Substitutions in a minibinder against a CoA-binding domain

The target comes from a CoA-binding domain-containing protein of Bacteroidota: MNWTTLVIGASPNPARYSYLAVMQLQKHGYPVIALGQHEGTIGNIRIQTSWPEHIAVHTVSLYLHPRHQHLYRDKLLQLHPVRVIFNPGTENPELEAVLQQAGISVIEACTLVLLSTHQFETAGLNNK

The starting binder has 64 residues: DVKADEDFYFYVLKAAIKNGYSKEDLKRLGKLFKEVMKEAYAAGKTQTERQKAFLDAFPEVLGQ

A model of the two together, with the target as the first chain:
């Protein structure tokens, strides 16, 4: 199973939850792509500012305020991940409904809690 | 600082409530937070190190 995870809203500032999320995803053995407004690093992970092209992504973890999420609607639909996680404070019912209609799993959860409780491979996922 | 740690705790707590953790589990999280932060400050840990320590202790609290 390819668990490649795209973190949108990544920051090189260690005080940001997205910084900790990238660190914890890597610690738990998940490939991570960090997308943010400013180039930088999180440990050995580079933060890129351009949308990842030609890469399959299983999970998207959003650390963006809802007012900035409209920029990513079409890109998320084209990427078509298995799951999108709306971390606390990022909830967006309109975007969530659009993604759900496209067959993408949408959950409102904390990526850090899912990792810590070993639910990252099950939350919002159907193992049919 | 203490405010940043409290903000992080409530950030985590909000998610736990949405995911249906029991009242008893939420009380255990509060107790865990207090103990982990007390030890982390005594050890001189940074904010990231303290928050990581709290997250690493989750399985022991919620796996019971």
């Amino acid at each position: 199973m390819n668990w490649t995870t795209l973190v949108i809203g990544a920051s090189p500032n260690p005080a940001r939850y997205s910084y900790l999320a990238v660190m914890q995803l890597q610690k738990h053995g998940y490939p991570v792509i960090a997308l943010g407004q400013h180039e930088g690093t999180i440990g050995n992970i580079r933060i890129q500012t351009s949308w990842p092209e030609h890469i399959a992504v299983h999970t998207v973890s959003l650390y963006l305020h809802p007012r900035h999420q409209h920029l990513y609607r079409d890109k998320l639909l084209q990427l078509h991940p298995v799951r999108v996680i709306f971390n606390p404070g990022t909830e967006n019912p309109e975007l969530e409904a659009v993604l759900q209609q496209a067959g993408i799993s949408v959950i409102e959860a904390c990526t850090l809690v899912l990792l810590s409780t070993h639910q990252f491979e099950t939350a919002g996922l159907n193992n049919k | 600082d203490v405010k940043a740690d409290e903000d992080f705790y409530f950030y985590v707590l909000k998610a736990a409530i949405k995911n249906g953790y029991s009242k008893e589990d939420l009380k255990r999280l509060g107790k865990l937070f207090k103990e982990v932060m007390k030890e982390a400050y005594a050890a001189g840990k940074t904010q990231t190190e303290r928050q990581k320590a709290f997250l690493d202790a989750f399985p022991e609290v919620l796996g019971q």

The binder meets a largely helical site with its first and third helices. Helix 1 lies against the target's Y17, L20, P88, C110, L112 and V113, beside the acidic E91 and E108. Helix 3 runs past the target's P14, L20, K27 and S116.

All structures here, and all gains, losses and ties in binding, are computed rather than measured. Each variant is built on and compared with the reference, the best design so far.

The binder's D56, in helix 3, forms a salt bridge with target K27. With D56Y, does the binder become less sticky? Yes, it is predicted to be far less sticky. No reliable bound arrangement emerges, but tyrosine likely adds awkward bulk while depriving the lysine of its acidic partner.

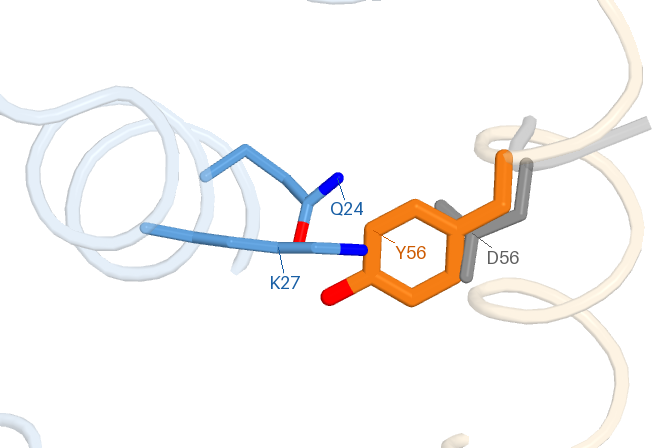
D56Y is overlaid on the reference pose near target Q24 and K27, with the old side chain gray, the new one orange and target residues blue. Dashes in these pictures mark polar contacts in a single prediction; the discussion ignores those that don't recur across predictions.

In helix 1, A15 rests against target C110, and K18 pairs with target E91 and E108. What is the verdict on A15I/K18M: tighter, looser or the same? Much looser, by prediction. The binder cannot be placed with confidence. Crowding, lost charge or both could be responsible.

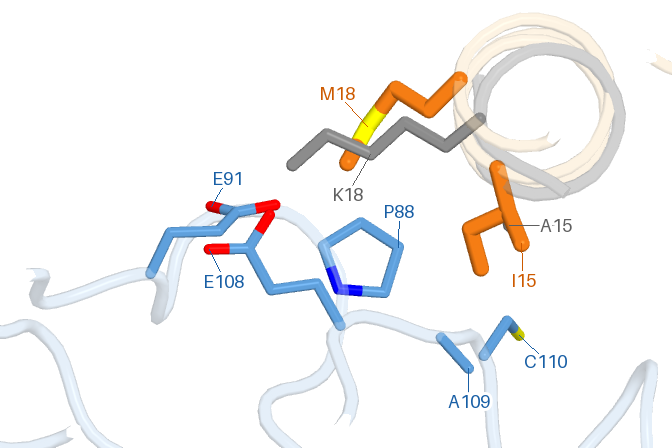
A15I/K18M is overlaid on the reference pose near target P88, E91, E108 and C110.

F8, in helix 1, touches target Y17, L20 and L112 and makes a backbone hydrogen bond to that tyrosine. Is F8M predicted to improve on the reference? No, it is a large step backward. Its contacts are uncertain, but flexible methionine probably fills this hydrophobic patch less well than a broad ring.

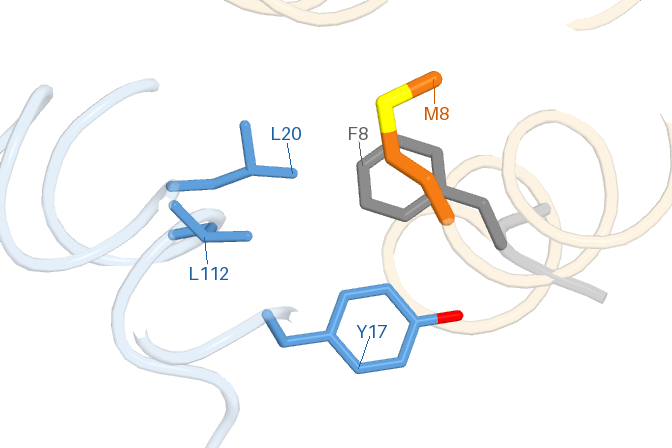
F8M is shown with target Y17, L20 and L112.

Consider K18H, which replaces only the lysine bridging target E91 and E108. Does it raise, lower or preserve binding? It lowers predicted binding, so the starting design remains the reference. The pose is again unresolved. Histidine, shorter and mostly neutral, is presumably a poor partner for the glutamates.

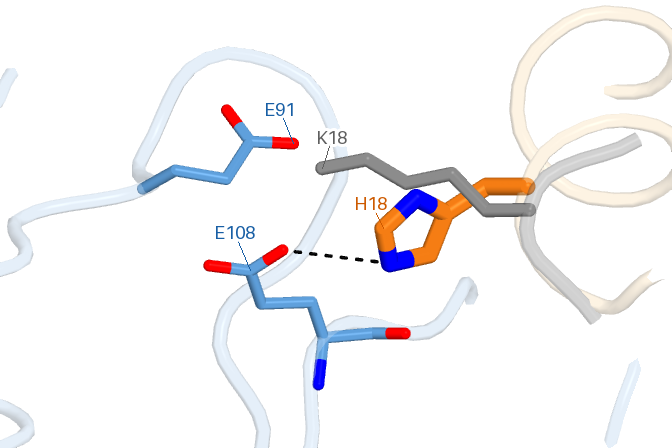
K18H is shown with target E91 and E108.

A16, in helix 1, has no consistent contact with the target. Is A16F going to bind worse? No, it is expected to bind better, and it becomes the reference. The ring reaches target V113, and burying that nonpolar surface apparently outweighs the loss of contact between binder A15 and target C110.

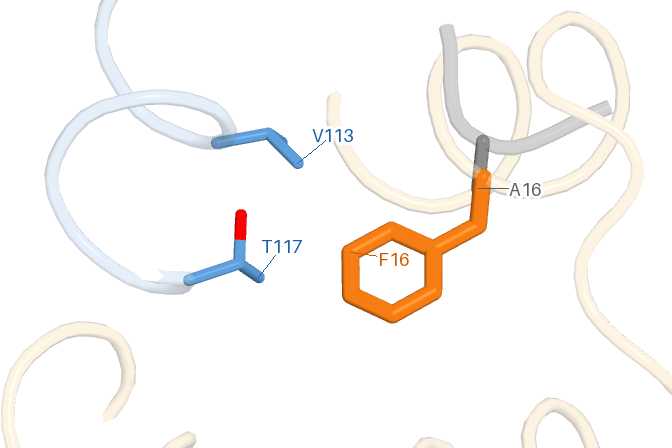
A16F is shown with target V113 and T117.

P59, in helix 3, only grazes target S116 and H118. Would you agree that P59E makes a better binder? The prediction agrees, and the substitution is kept. Glutamate forms a salt bridge with target K27, hydrogen bonds to H28 and H118, and lies against S116. These polar partners likely explain the gain, though removing proline may also steady the helix.

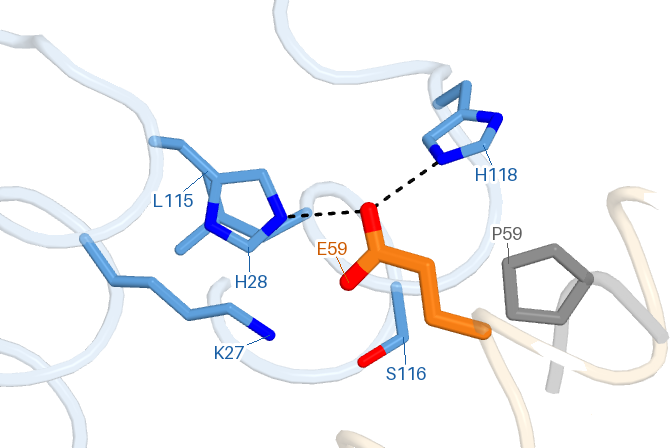
P59E is shown with target K27, H28, S116 and H118.

Next door, F58 now leans on target S116 and T117. Does F58I make the binder less sticky? No, it is predicted to be far stickier, and it is carried forward. Isoleucine touches only S116 of that pair. Binder F8 and L55 regain contacts with target L112, Q24 and S116, although some others are lost. The smaller side chain may let the helices settle more snugly.

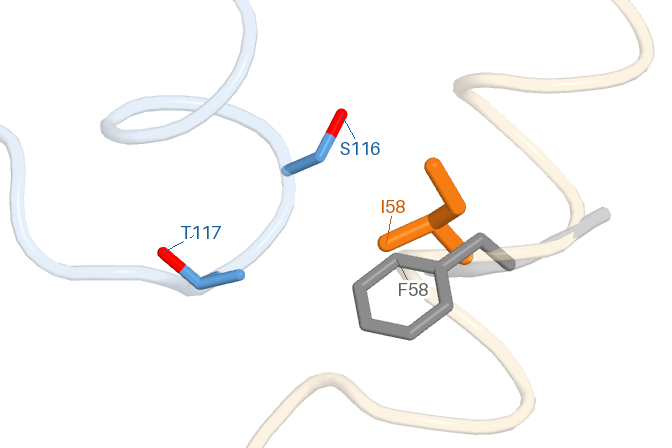
F58I is shown with target S116 and T117.

K52, in helix 3, sits near another positive charge, target K27. Is binding with K52E tighter, looser or the same? About the same in the model, so lysine stays. Glutamate touches target L20 and hydrogen bonds to Q24, but binder E59 loses its salt bridge, among other changes. The effects may cancel.

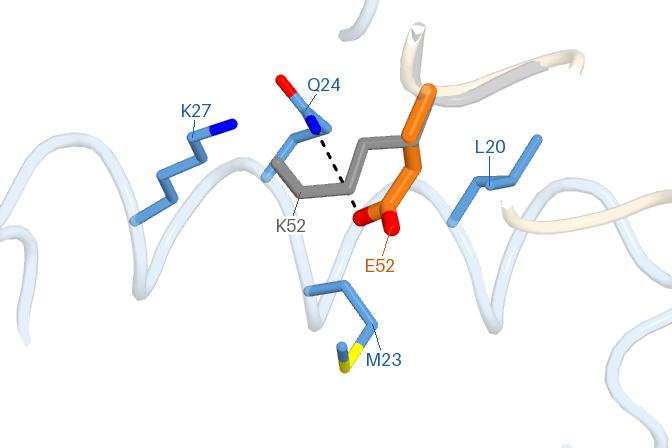
K52E is shown with target L20, Q24 and K27.

K14, in helix 1, makes no lasting target contact. Is K14R predicted to be an improvement? No, it is roughly equal and is not kept. Arginine forms a salt bridge with target E91, perhaps too exposed to water to add much.

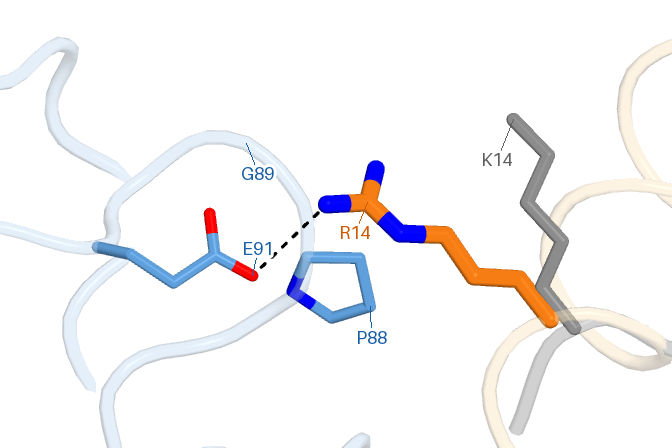
K14R is shown with target P88, G89 and E91.

Consider I58Q, replacing the isoleucine that rests on target S116. Does it raise, lower or preserve binding? It roughly preserves predicted binding, and isoleucine stays. Glutamine hydrogen bonds to the same serine. Since polar and nonpolar residues fare alike here, the earlier gain plausibly comes from shedding the bulky ring.

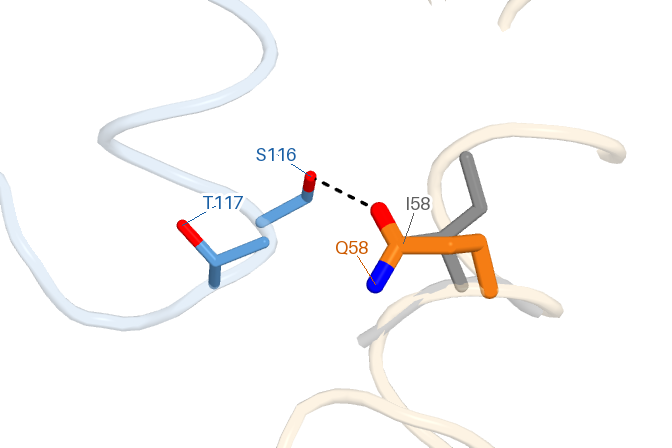
I58Q is shown with target S116 and T117.

Binder F16 covers target V113 and T117, while binder E59 engages target K27, H28, S116 and H118. Is F16I/E59G going to bind worse? Yes, far worse by prediction, so the reference stands. Isoleucine still reaches V113, but glycine merely brushes S116. Losing the polar network is a likely cause, though the effects of the two substitutions cannot be separated.

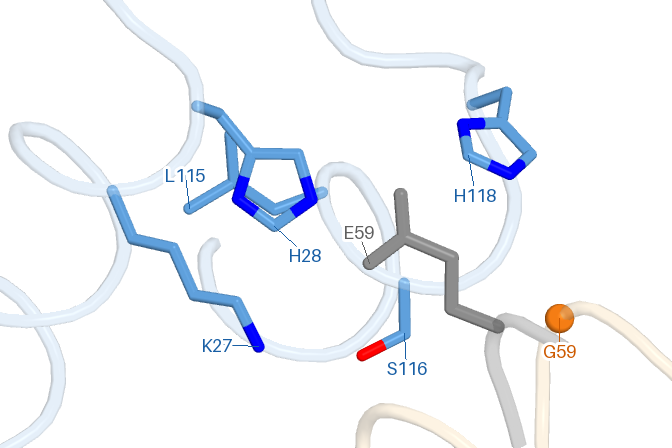
E59G is shown with target K27, H28, S116 and H118.

T48, in helix 3, hydrogen bonds to the backbone of target P14 and touches Y19. Suppose someone claims that T48I binds better: do you agree? The prediction disagrees: it is about equal, and threonine stays. Isoleucine gives up the hydrogen bond and nestles against target Y19, L20 and M23, apparently an even trade.

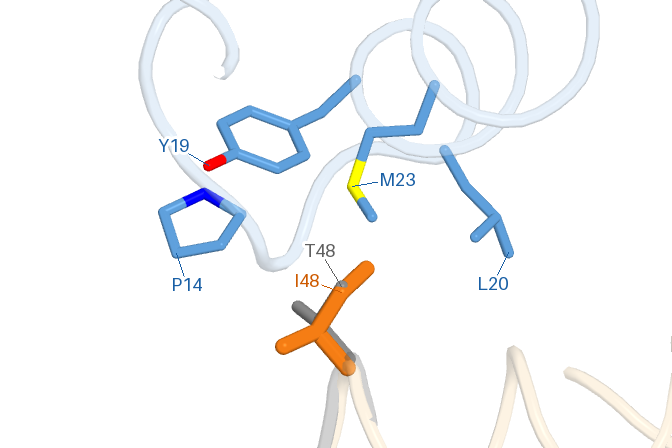
T48I is shown with target P14, Y19, L20 and M23.

Y11, in helix 1, sits among target Y17, P88 and C110. With Y11H, does the binder become less sticky? Yes, much less in the model, so tyrosine stays. Histidine keeps the first two contacts but loses C110. The smaller, more polar ring probably underfills this spot, and polar contacts regained elsewhere do not compensate.

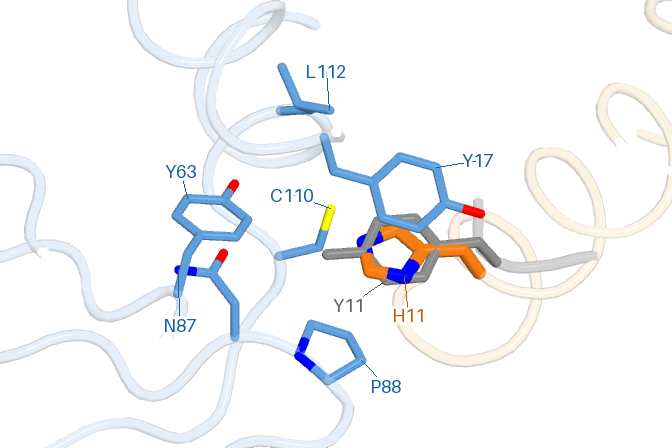
Y11H is shown with target Y17, P88 and C110.

N19, in helix 1, skims target V113 and Q119, while binder T48 still holds target P14 and Y19. What is your verdict on N19L/T48L: tighter, looser or the same? Tighter, by prediction, and this becomes the reference. Binder L19 meets target L114, binder L48 meets target Y19, L20 and M23, and binder A15 returns to target C110. Added hydrophobic burial likely helps, but neither leucine is tested alone.

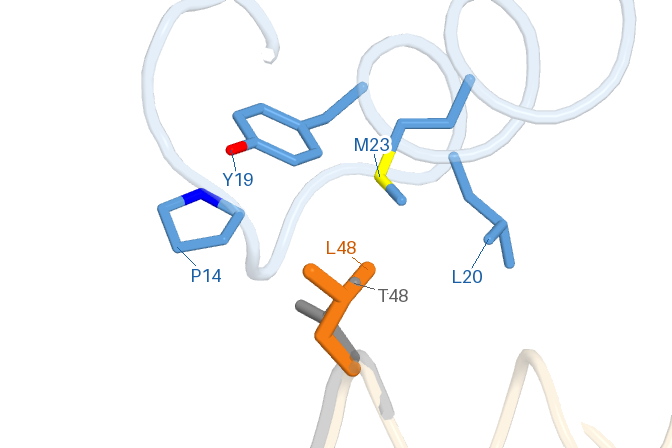
T48L is shown with target P14, Y19, L20 and M23.

V2, in helix 1, has no stable target contact, and G63, in the binder's tail, makes a backbone hydrogen bond to target H118. Is V2N/G63A predicted to improve on the reference? No, it is roughly equal, and neither substitution is kept. Asparagine finds no regular partner, while alanine exchanges the hydrogen bond for seemingly equivalent packing against target T117 and H118.

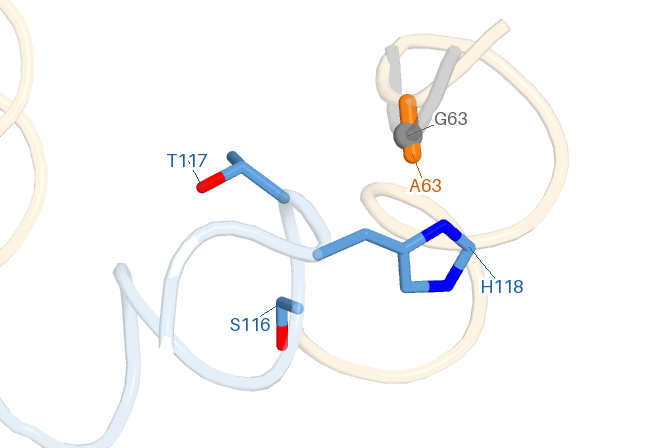
G63A is shown with target S116, T117 and H118.

Consider K52Y, which removes the binder's positive charge beside target K27. Does it raise, lower or preserve binding? Predicted binding is about preserved, so lysine stays. Tyrosine touches target M23 as binder L48 loses that contact and L55 loses its hold on target L20, suggesting that packing is merely redistributed.

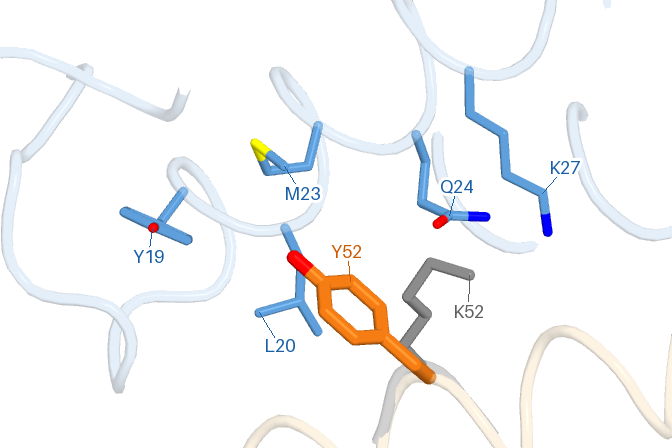
K52Y is shown with target L20, M23 and K27.

The best design carries A16F/N19L/T48L/F58I/P59E, has a confidently modelled interface and is predicted to bind far better than the start: DVKADEDFYFYVLKAFIKLGYSKEDLKRLGKLFKEVMKEAYAAGKTQLERQKAFLDAIEEVLGQ

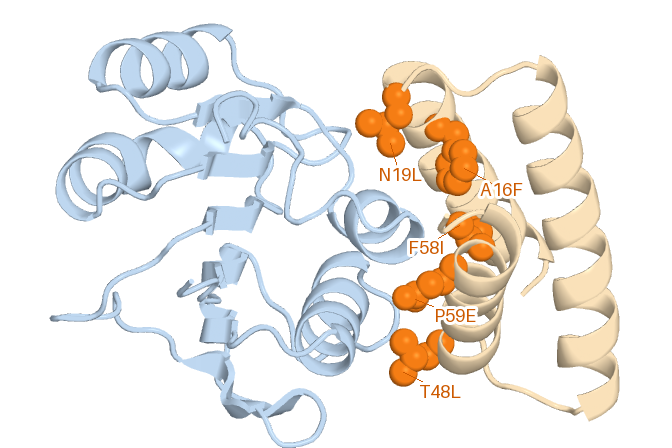
The final complex shows the target in pale blue and the binder in pale orange, with side chains that differ from the start as orange spheres.

On the binder's helix 1, the predictions favor large aromatic rings at 8 and 11 around target Y17, and lysine at 18 facing target E108. They also favor phenylalanine at 16 over target V113 and, as a pair, leucines at 19 and 48 against target L114 and the Y19, L20 and M23 patch. On helix 3, they favor acids at 56 and 59 for target K27 and the nearby histidines, with a medium-sized side chain at 58 against target S116.

Binder positions 2, 14, 52 and 63 tolerate the substitutions tried, without predicted benefit. The predictions argue against a bulky ring at 56 or 58, methionine at 8, histidine at 11 or 18, and the combinations A15I/K18M and F16I/E59G.